# Reading a minibinder's interface with a peroxiredoxin

The starting design was a 68-residue helical minibinder, set against a thioredoxin-dependent peroxiredoxin by its second and third helices.

Target sequence: MTLTIEKPAPAFSKTAVVNGEFKTVSLSDYKGQWVLLGFFPMAFTFVCPTEIIAYSQAAKKFAEKNCKILFASTDSEYDLLAWTNVSRADGGLGSLDIPLIADRNHSLSKDYGVLIPEEGIDFRGIFLIDPKGNLRQITINDLPVGRSVDESLRLLEAFQFTDKYGEVCPANWHPGADTIVPEVDGSKKYFSKHP

Starting binder sequence: MSRRERLAAYVRAAEEAPTNARVVYIIFKMARAMRIPLSYDREKEVVERRNDRAYLLRTIRQIARENQ

In silico complex, binder last:
Amino acid sequence: MTLTIEKPAPAFSKTAVVNGEFKTVSLSDYKGQWVLLGFFPMAFTFVCPTEIIAYSQAAKKFAEKNCKILFASTDSEYDLLAWTNVSRADGGLGSLDIPLIADRNHSLSKDYGVLIPEEGIDFRGIFLIDPKGNLRQITINDLPVGRSVDESLRLLEAFQFTDKYGEVCPANWHPGADTIVPEVDGSKKYFSKHP
Amino acid sequence: MSRRERLAAYVRAAEEAPTNARVVYIIFKMARAMRIPLSYDREKEVVERRNDRAYLLRTIRQIARENQ
Repeated sequence: MTLTIEKPAPAFSKTAVVNGEFKTVSLSDYKGQWVLLGFFPMAFTFVCPTEIIAYSQAAKKFAEKNCKILFASTDSEYDLLAWTNVSRADGGLGSLDIPLIADRNHSLSKDYGVLIPEEGIDFRGIFLIDPKGNLRQITINDLPVGRSVDESLRLLEAFQFTDKYGEVCPANWHPGADTIVPEVDGSKKYFSKHP
Repeated sequence: MSRRERLAAYVRAAEEAPTNARVVYIIFKMARAMRIPLSYDREKEVVERRNDRAYLLRTIRQIARENQ
């Protein structure tokens, strides 16, 4: 399947660890909300916890913006549960405010194009999906570099702004900065201020 | 450290672990670090029997022995 920005994100229905329990999580459960779907290589490593904990700590900020955060790996639900059942102080991951999706059969990772087939683990992908279920943004990092929560939030806010107002966010835009009206005459307002 | 010595270190850590949750964690951590594939059924059984310390210790010893 080819991923296409502005088209429906691949559907899924998978077992996830949610607050220490197994629950089925489907993309369709989040219709009407933004979804940030992240992928990480595997449980029981050192780099993956830093990202997962950072996104979990930000979960309330994303929820205030009508966005749910989900993370997935090719680990089983039993792997993921065991990882969350030990505190960070004791070498585990600890409890989280975000679901961890188990993709042991690799179908989700294949559909989102992050699976490394010969290794059976995922690249560090982030997929921003809008309330209609359409894919709006993709980031994929190679294994050694973690992602930025701040950049994910910035992108969410930028897409929400443009969806609401019909204006475009220029380079390095942050909330509160000027935007561009996407017409010849309207755009002159921006470029006259920002030569 | 040799593979045999690393496996033995994980087993000792499990034997000394203060909680069963820690023993379960060590089983999964050892498997990942030592590239030991665990079957889905074994992963399930370890978690489902997490309150049976004797089982957990037998299991990590068996996995280590089988994968030296």

Binder helix 2 lay across the target's loop residue F44, reaching D75 and D79 at one end and the D90–G92 loop at the other. Binder helix 3 covered target S76, E77, Y78 and R104.

Nothing here was measured: the structures were modeled, and every verdict on binding is a prediction drawn from them. Each variant was made from, and compared with, the incumbent, the best design up to that point.

## 1. Y25V/L38Y/Y40F/K44V

Binder Y25 lay against target F44, V86 and G92 and hydrogen-bonded to the G91 backbone. The backbone of binder loop residue L38 bonded to target R104, while binder Y40 bonded to target E77 and, like binder K44, touched target Y78.

Together the swaps were predicted to impair binding, and the start remained the incumbent. No reliable pose emerged. Losing a ring at 25 or a hydroxyl at 40 may have mattered, but neither was isolated.

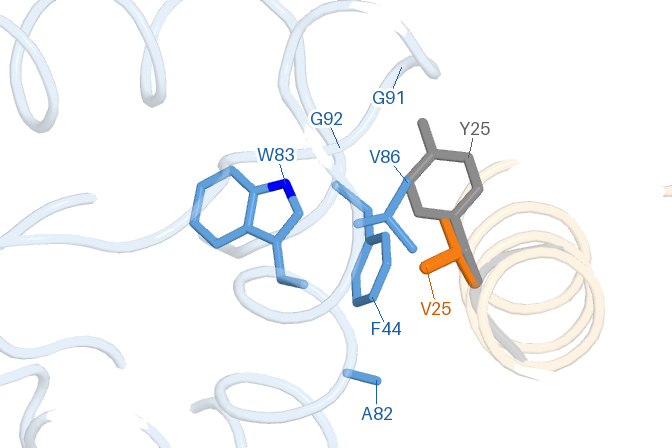
Y25V overlaid on the earlier pose, with the old side chain gray, the new one orange, and target residues including F44, V86 and G91 blue. Each close-up shows one of several predicted models, with close polar atoms joined by dashes; the text goes by what most predictions agree on, which may be fewer bonds.

## 2. F28D

On helix 2, binder F28 rested against target F44, D79 and A82. With aspartate, predicted affinity was lower, and the swap was dropped. The binder could not be placed with confidence, plausibly because a nonpolar ring had given way to a negative charge near target D79.

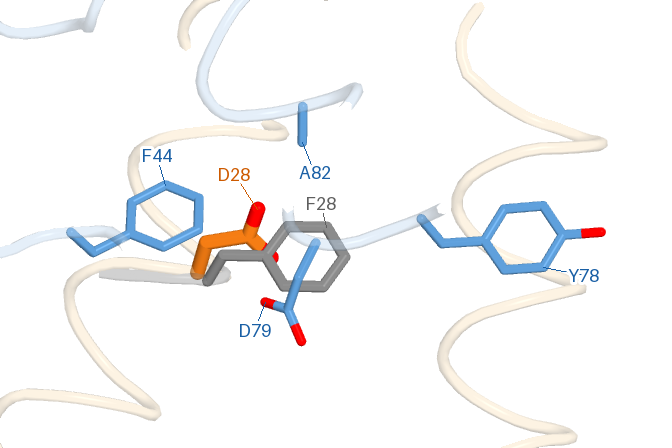
F28D overlaid on the earlier pose, beside target F44, D79 and A82.

## 3. R32K

Binder R32, farther along helix 2, touched target F44 and formed salt bridges with D75 and D79. Predicted affinity increased greatly with lysine, and this variant became the incumbent. Lysine kept the same partners, so the contacts did not explain the gain. Its more compact charged group may have fitted the acidic site better.

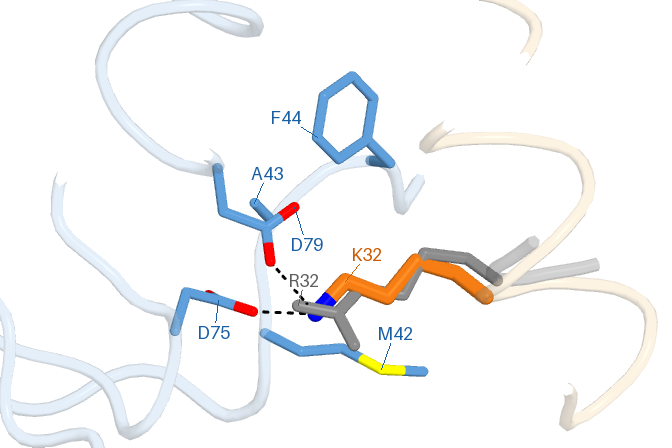
R32K beside target F44, D75 and D79.

## 4. V47H

On helix 3, binder V47 leaned on target Y78. Histidine left predicted affinity about the same, and the incumbent stayed. The ring also reached target F22, but contacts elsewhere both formed and disappeared, perhaps canceling out.

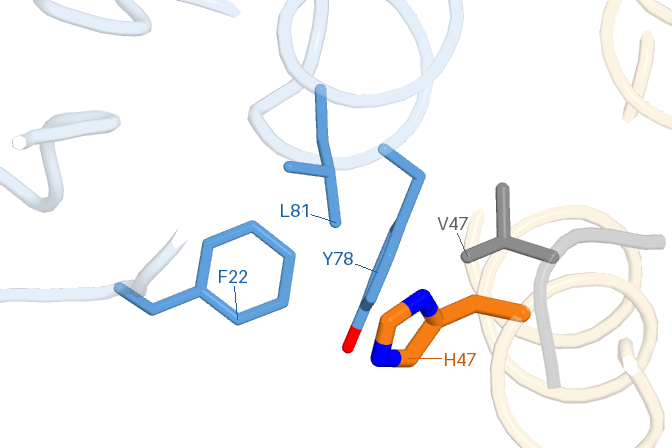
V47H with target F22, Y78 and L81.

## 5. E43K

Binder E43, on helix 3, hydrogen-bonded to target S76 and paired with R104, while sitting near the like charge of D79. Reversing its charge was computed to be highly unfavorable, and the swap was discarded. The binder adopted a different pose, with the lysine against target F46. Losing the S76 and R104 partners probably outweighed any relief of repulsion.

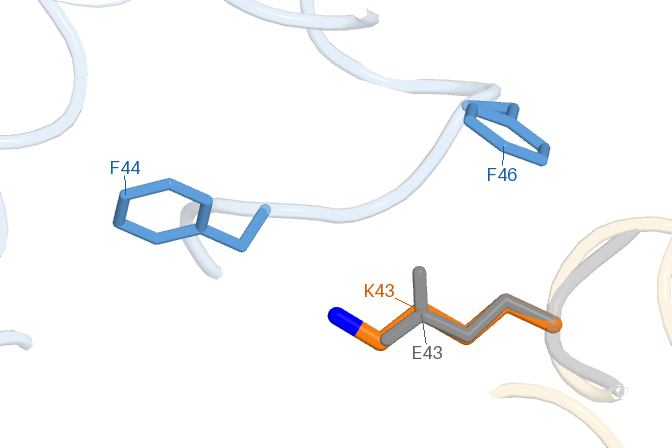
E43K near target F44 and F46, with the old binder overlaid on the new pose.

## 6. K32L

Binder K32 bridged to target D75 and D79 and lay against F44. Leucine was predicted to impair binding severely, so lysine stayed. The pose was uncertain, but a neutral, branched side chain would presumably have left those carboxylates without a partner.

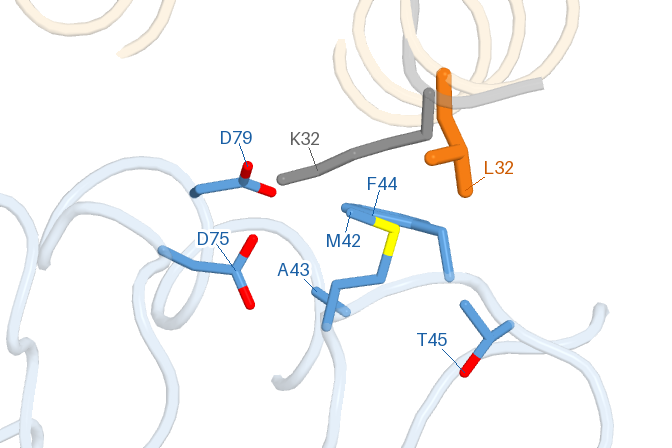
K32L near target F44, D75 and D79.

## 7. A8E/Y10F/Y25F/K32R

Binder A8 and Y10, on helix 1, had no lasting target contact. Binder Y25 bonded to the target's G91 backbone, and binder K32 paired with target D75 and D79.

Predicted affinity decreased, and none of the swaps was kept. F25 preserved the packing without the hydrogen bond, R32 preserved the salt bridges, and binder K29 lost its bond to the target's F44 backbone. Variant 3 made the return to arginine a likely contributor, though the effects were not separated here.

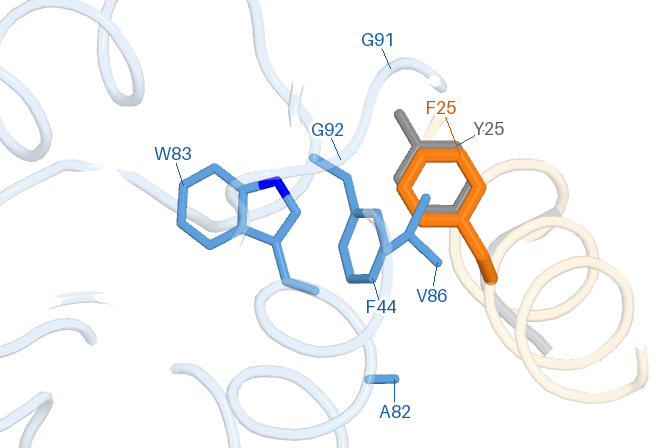
Y25F among target F44, V86, G91 and G92.

## 8. K29Y

Binder K29, on helix 2, touched target F44 and hydrogen-bonded to its backbone. Tyrosine was predicted to improve binding greatly, giving a new incumbent that carried K29Y/R32K. The ring settled against target F46, while binder K32 lost contact with target F44. Aromatic packing may have been worth more than a hydrogen bond for which water could compete.

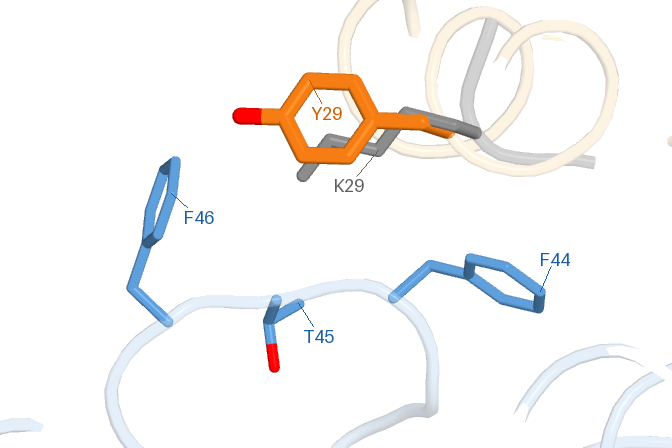
K29Y beside target F44, T45 and F46.

## 9. E43F

Binder E43 still linked target S76 and R104. Predicted affinity was far lower with phenylalanine, and the incumbent stood. No dependable pose was found. The likely cost was polar pairing, since this ring can replace neither the hydrogen bond nor the salt bridge.

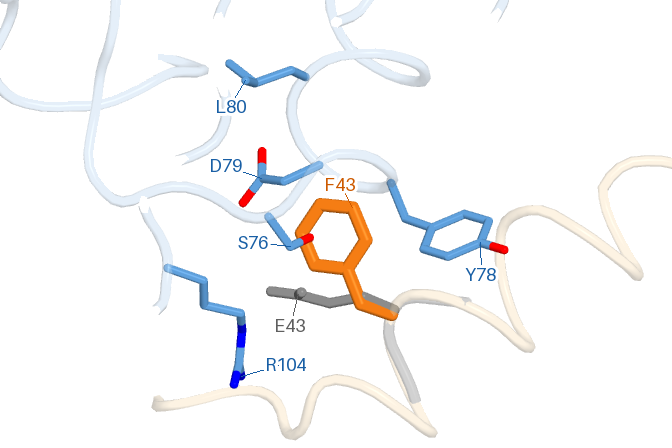
E43F overlaid on the earlier pose, near target S76, D79 and R104.

## 10. R22N/Y25Q/K32E/Y40H

Binder R22, on helix 2, bonded to the target's D90 backbone, and binder Y25 covered target F44 and V86. Binder K32 paired with target D75 and D79, while binder Y40 bonded to target E77.

The combination was computed to be strongly unfavorable and was set aside. Its placement was unresolved. A glutamate facing aspartates could have been repelled, but any of the other swaps might also have contributed.

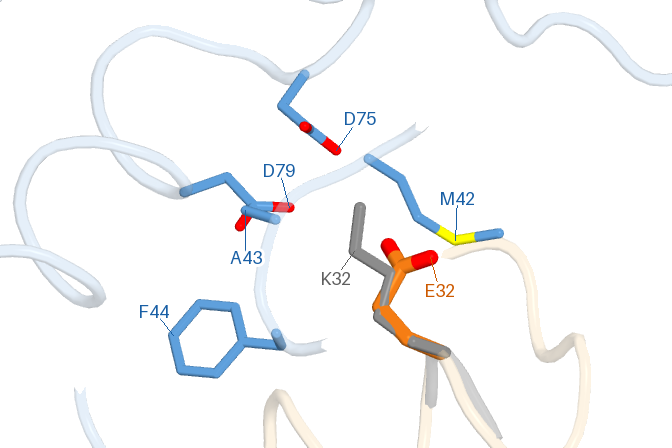
K32E overlaid on the earlier pose, near target F44, D75 and D79.

## 11. E48I

Binder E48, on helix 3, only grazed target Y78. Predicted affinity was essentially unchanged with isoleucine, which was not carried forward. The new side chain made no persistent contact, suggesting that this position lay outside the working interface.

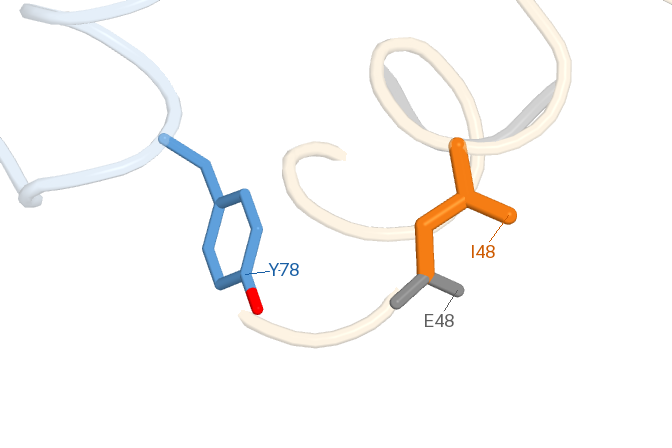
E48I and target Y78.

## 12. E43H

Histidine replaced the binder glutamate that engaged target S76 and R104. Predicted affinity decreased sharply, so glutamate remained. The modeling gave no trustworthy pose. Histidine can hydrogen-bond but is not negatively charged, so polarity alone seemed insufficient here.

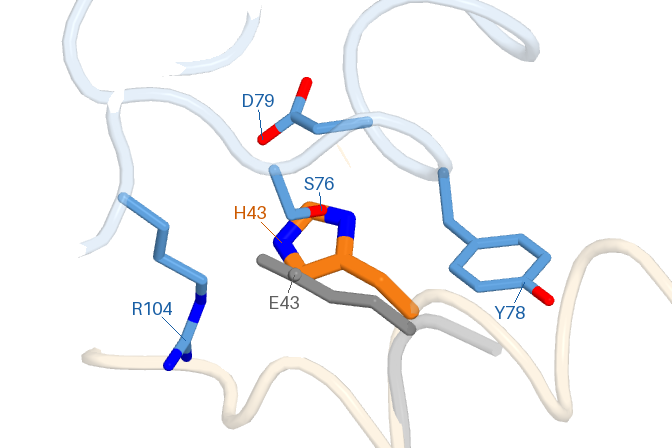
E43H overlaid on the earlier pose, beside target S76, Y78, D79 and R104.

## 13. F28M

The ring of binder F28 sat among target F44, D79 and A82. Methionine was predicted to impair binding greatly and was not retained. Of those partners it kept only F44. Binder K32 regained target F44, but binder Y29 lost target F46. Together with F28D, this suggested that the site favored a broad, rigid ring over mere hydrophobicity.

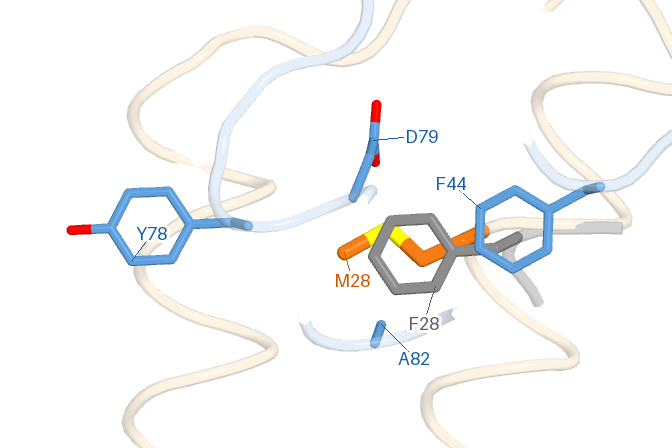
F28M among target F44, Y78, D79 and A82.

## 14. R22K/Y29K/A33M/V47H

Binder R22 bonded to the target's D90 backbone, binder Y29 touched target F46, and binder V47 met target Y78 and A82. Binder A33, on helix 2, had no consistent partner.

Predicted affinity was higher, and the variant became the incumbent with all four swaps. Binder K22 kept the backbone bond and added target V86, binder K29 and M33 both met target F44, and binder H47 lay against target F22 and Y78. Fuller packing around F44 may have helped, but no single swap could be credited. V47H alone had been neutral, and Y29K undid an earlier gain, so a favorable set need not consist of favorable parts.

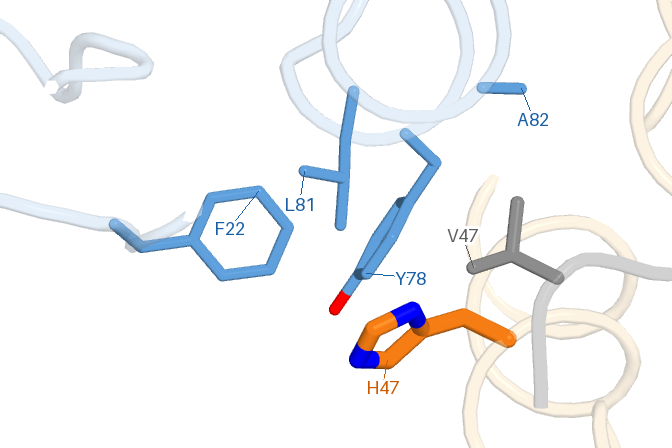
V47H beside target F22, Y78, L81 and A82.

## 15. Y25I

Binder Y25 now nestled against target F44, W83, V86 and G92 and bonded to the G91 backbone. With isoleucine, predicted affinity was much lower, and tyrosine stayed. Isoleucine touched only target N85 and V86, and binder K22 lost its hold on target V86 and D90. The shorter, branched side chain apparently could not span the site.

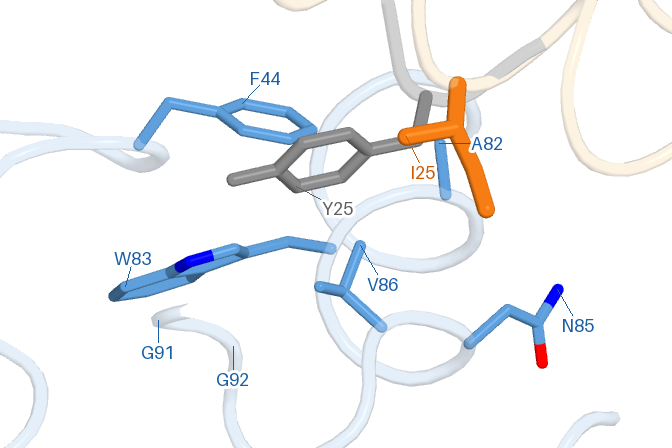
Y25I among target F44, W83, N85, V86 and G91.

## 16. K32T

Binder K32 ran along target M42 and F44 to pair with D75 and D79. Threonine was computed to be unfavorable, leaving the incumbent in place. It still touched target F44 but formed no salt bridge, which probably accounted for the loss. Given the earlier arginine result, shape seemed to matter here as well as charge.

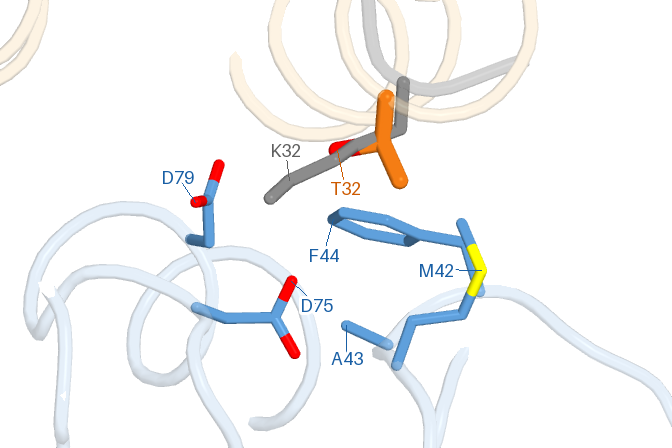
K32T with target M42, F44, D75 and D79.

## 17. K29Q/E43Y/K44R/H47L

Binder K29 touched target F44, and binder E43 engaged target S76 and R104. Binder K44 and H47 both met target Y78, with the histidine also reaching target F22.

These swaps were predicted to impair binding severely and were not adopted. No convincing pose resulted. The outcome matched the other replacements of E43, although the accompanying swaps could have shared the blame.

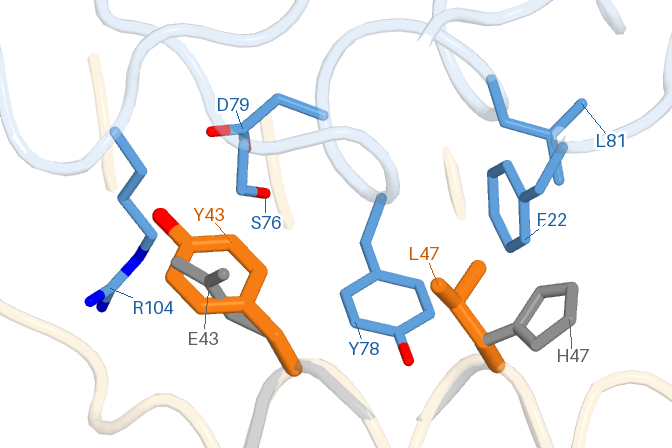
E43Y/H47L overlaid on the earlier pose, near target F22, S76, Y78 and R104.

## The final design

The best design was variant 14, which differed from the start by R22K/R32K/A33M/V47H. Its predicted affinity was far higher than the start's, and its interface was modeled with confidence.

Final binder sequence: MSRRERLAAYVRAAEEAPTNAKVVYIIFKMAKMMRIPLSYDREKEVHERRNDRAYLLRTIRQIARENQ

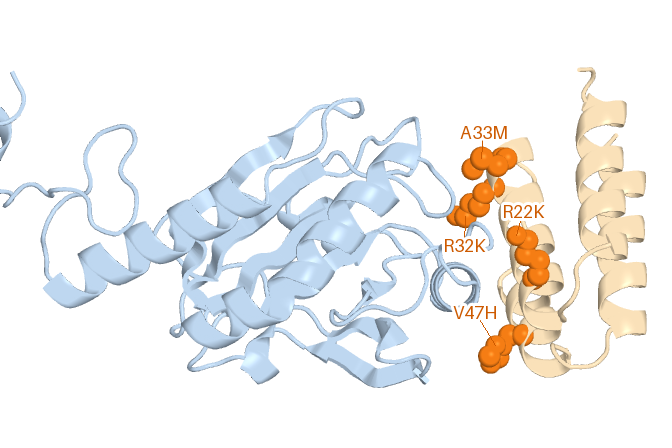
The final complex, with the target pale blue, the binder pale orange, and side chains that differ from the start as orange spheres.

## What this target wants from a binder

On binder helix 2, the predictions favored aromatic rings around target F44: tyrosine at 25, able to reach the target's G91 backbone, and phenylalanine at 28. At 32 they favored lysine facing target D75 and D79, even over arginine. On helix 3 they favored glutamate at 43, paired with target S76 and R104 despite the nearby D79.

Binder position 29 allowed more choice. Tyrosine was strongly favored as a single swap, yet lysine served in the best design alongside K22, M33 and H47. Binder L38, Y40 and K44 also met the target but were changed only in groups, so their individual worth remained unknown. Single swaps at 47 and 48 made little difference.

The predictions argued against trading the rings at 25 and 28 for smaller or more flexible side chains, removing the positive charge at 32, or putting a basic or aromatic residue at 43.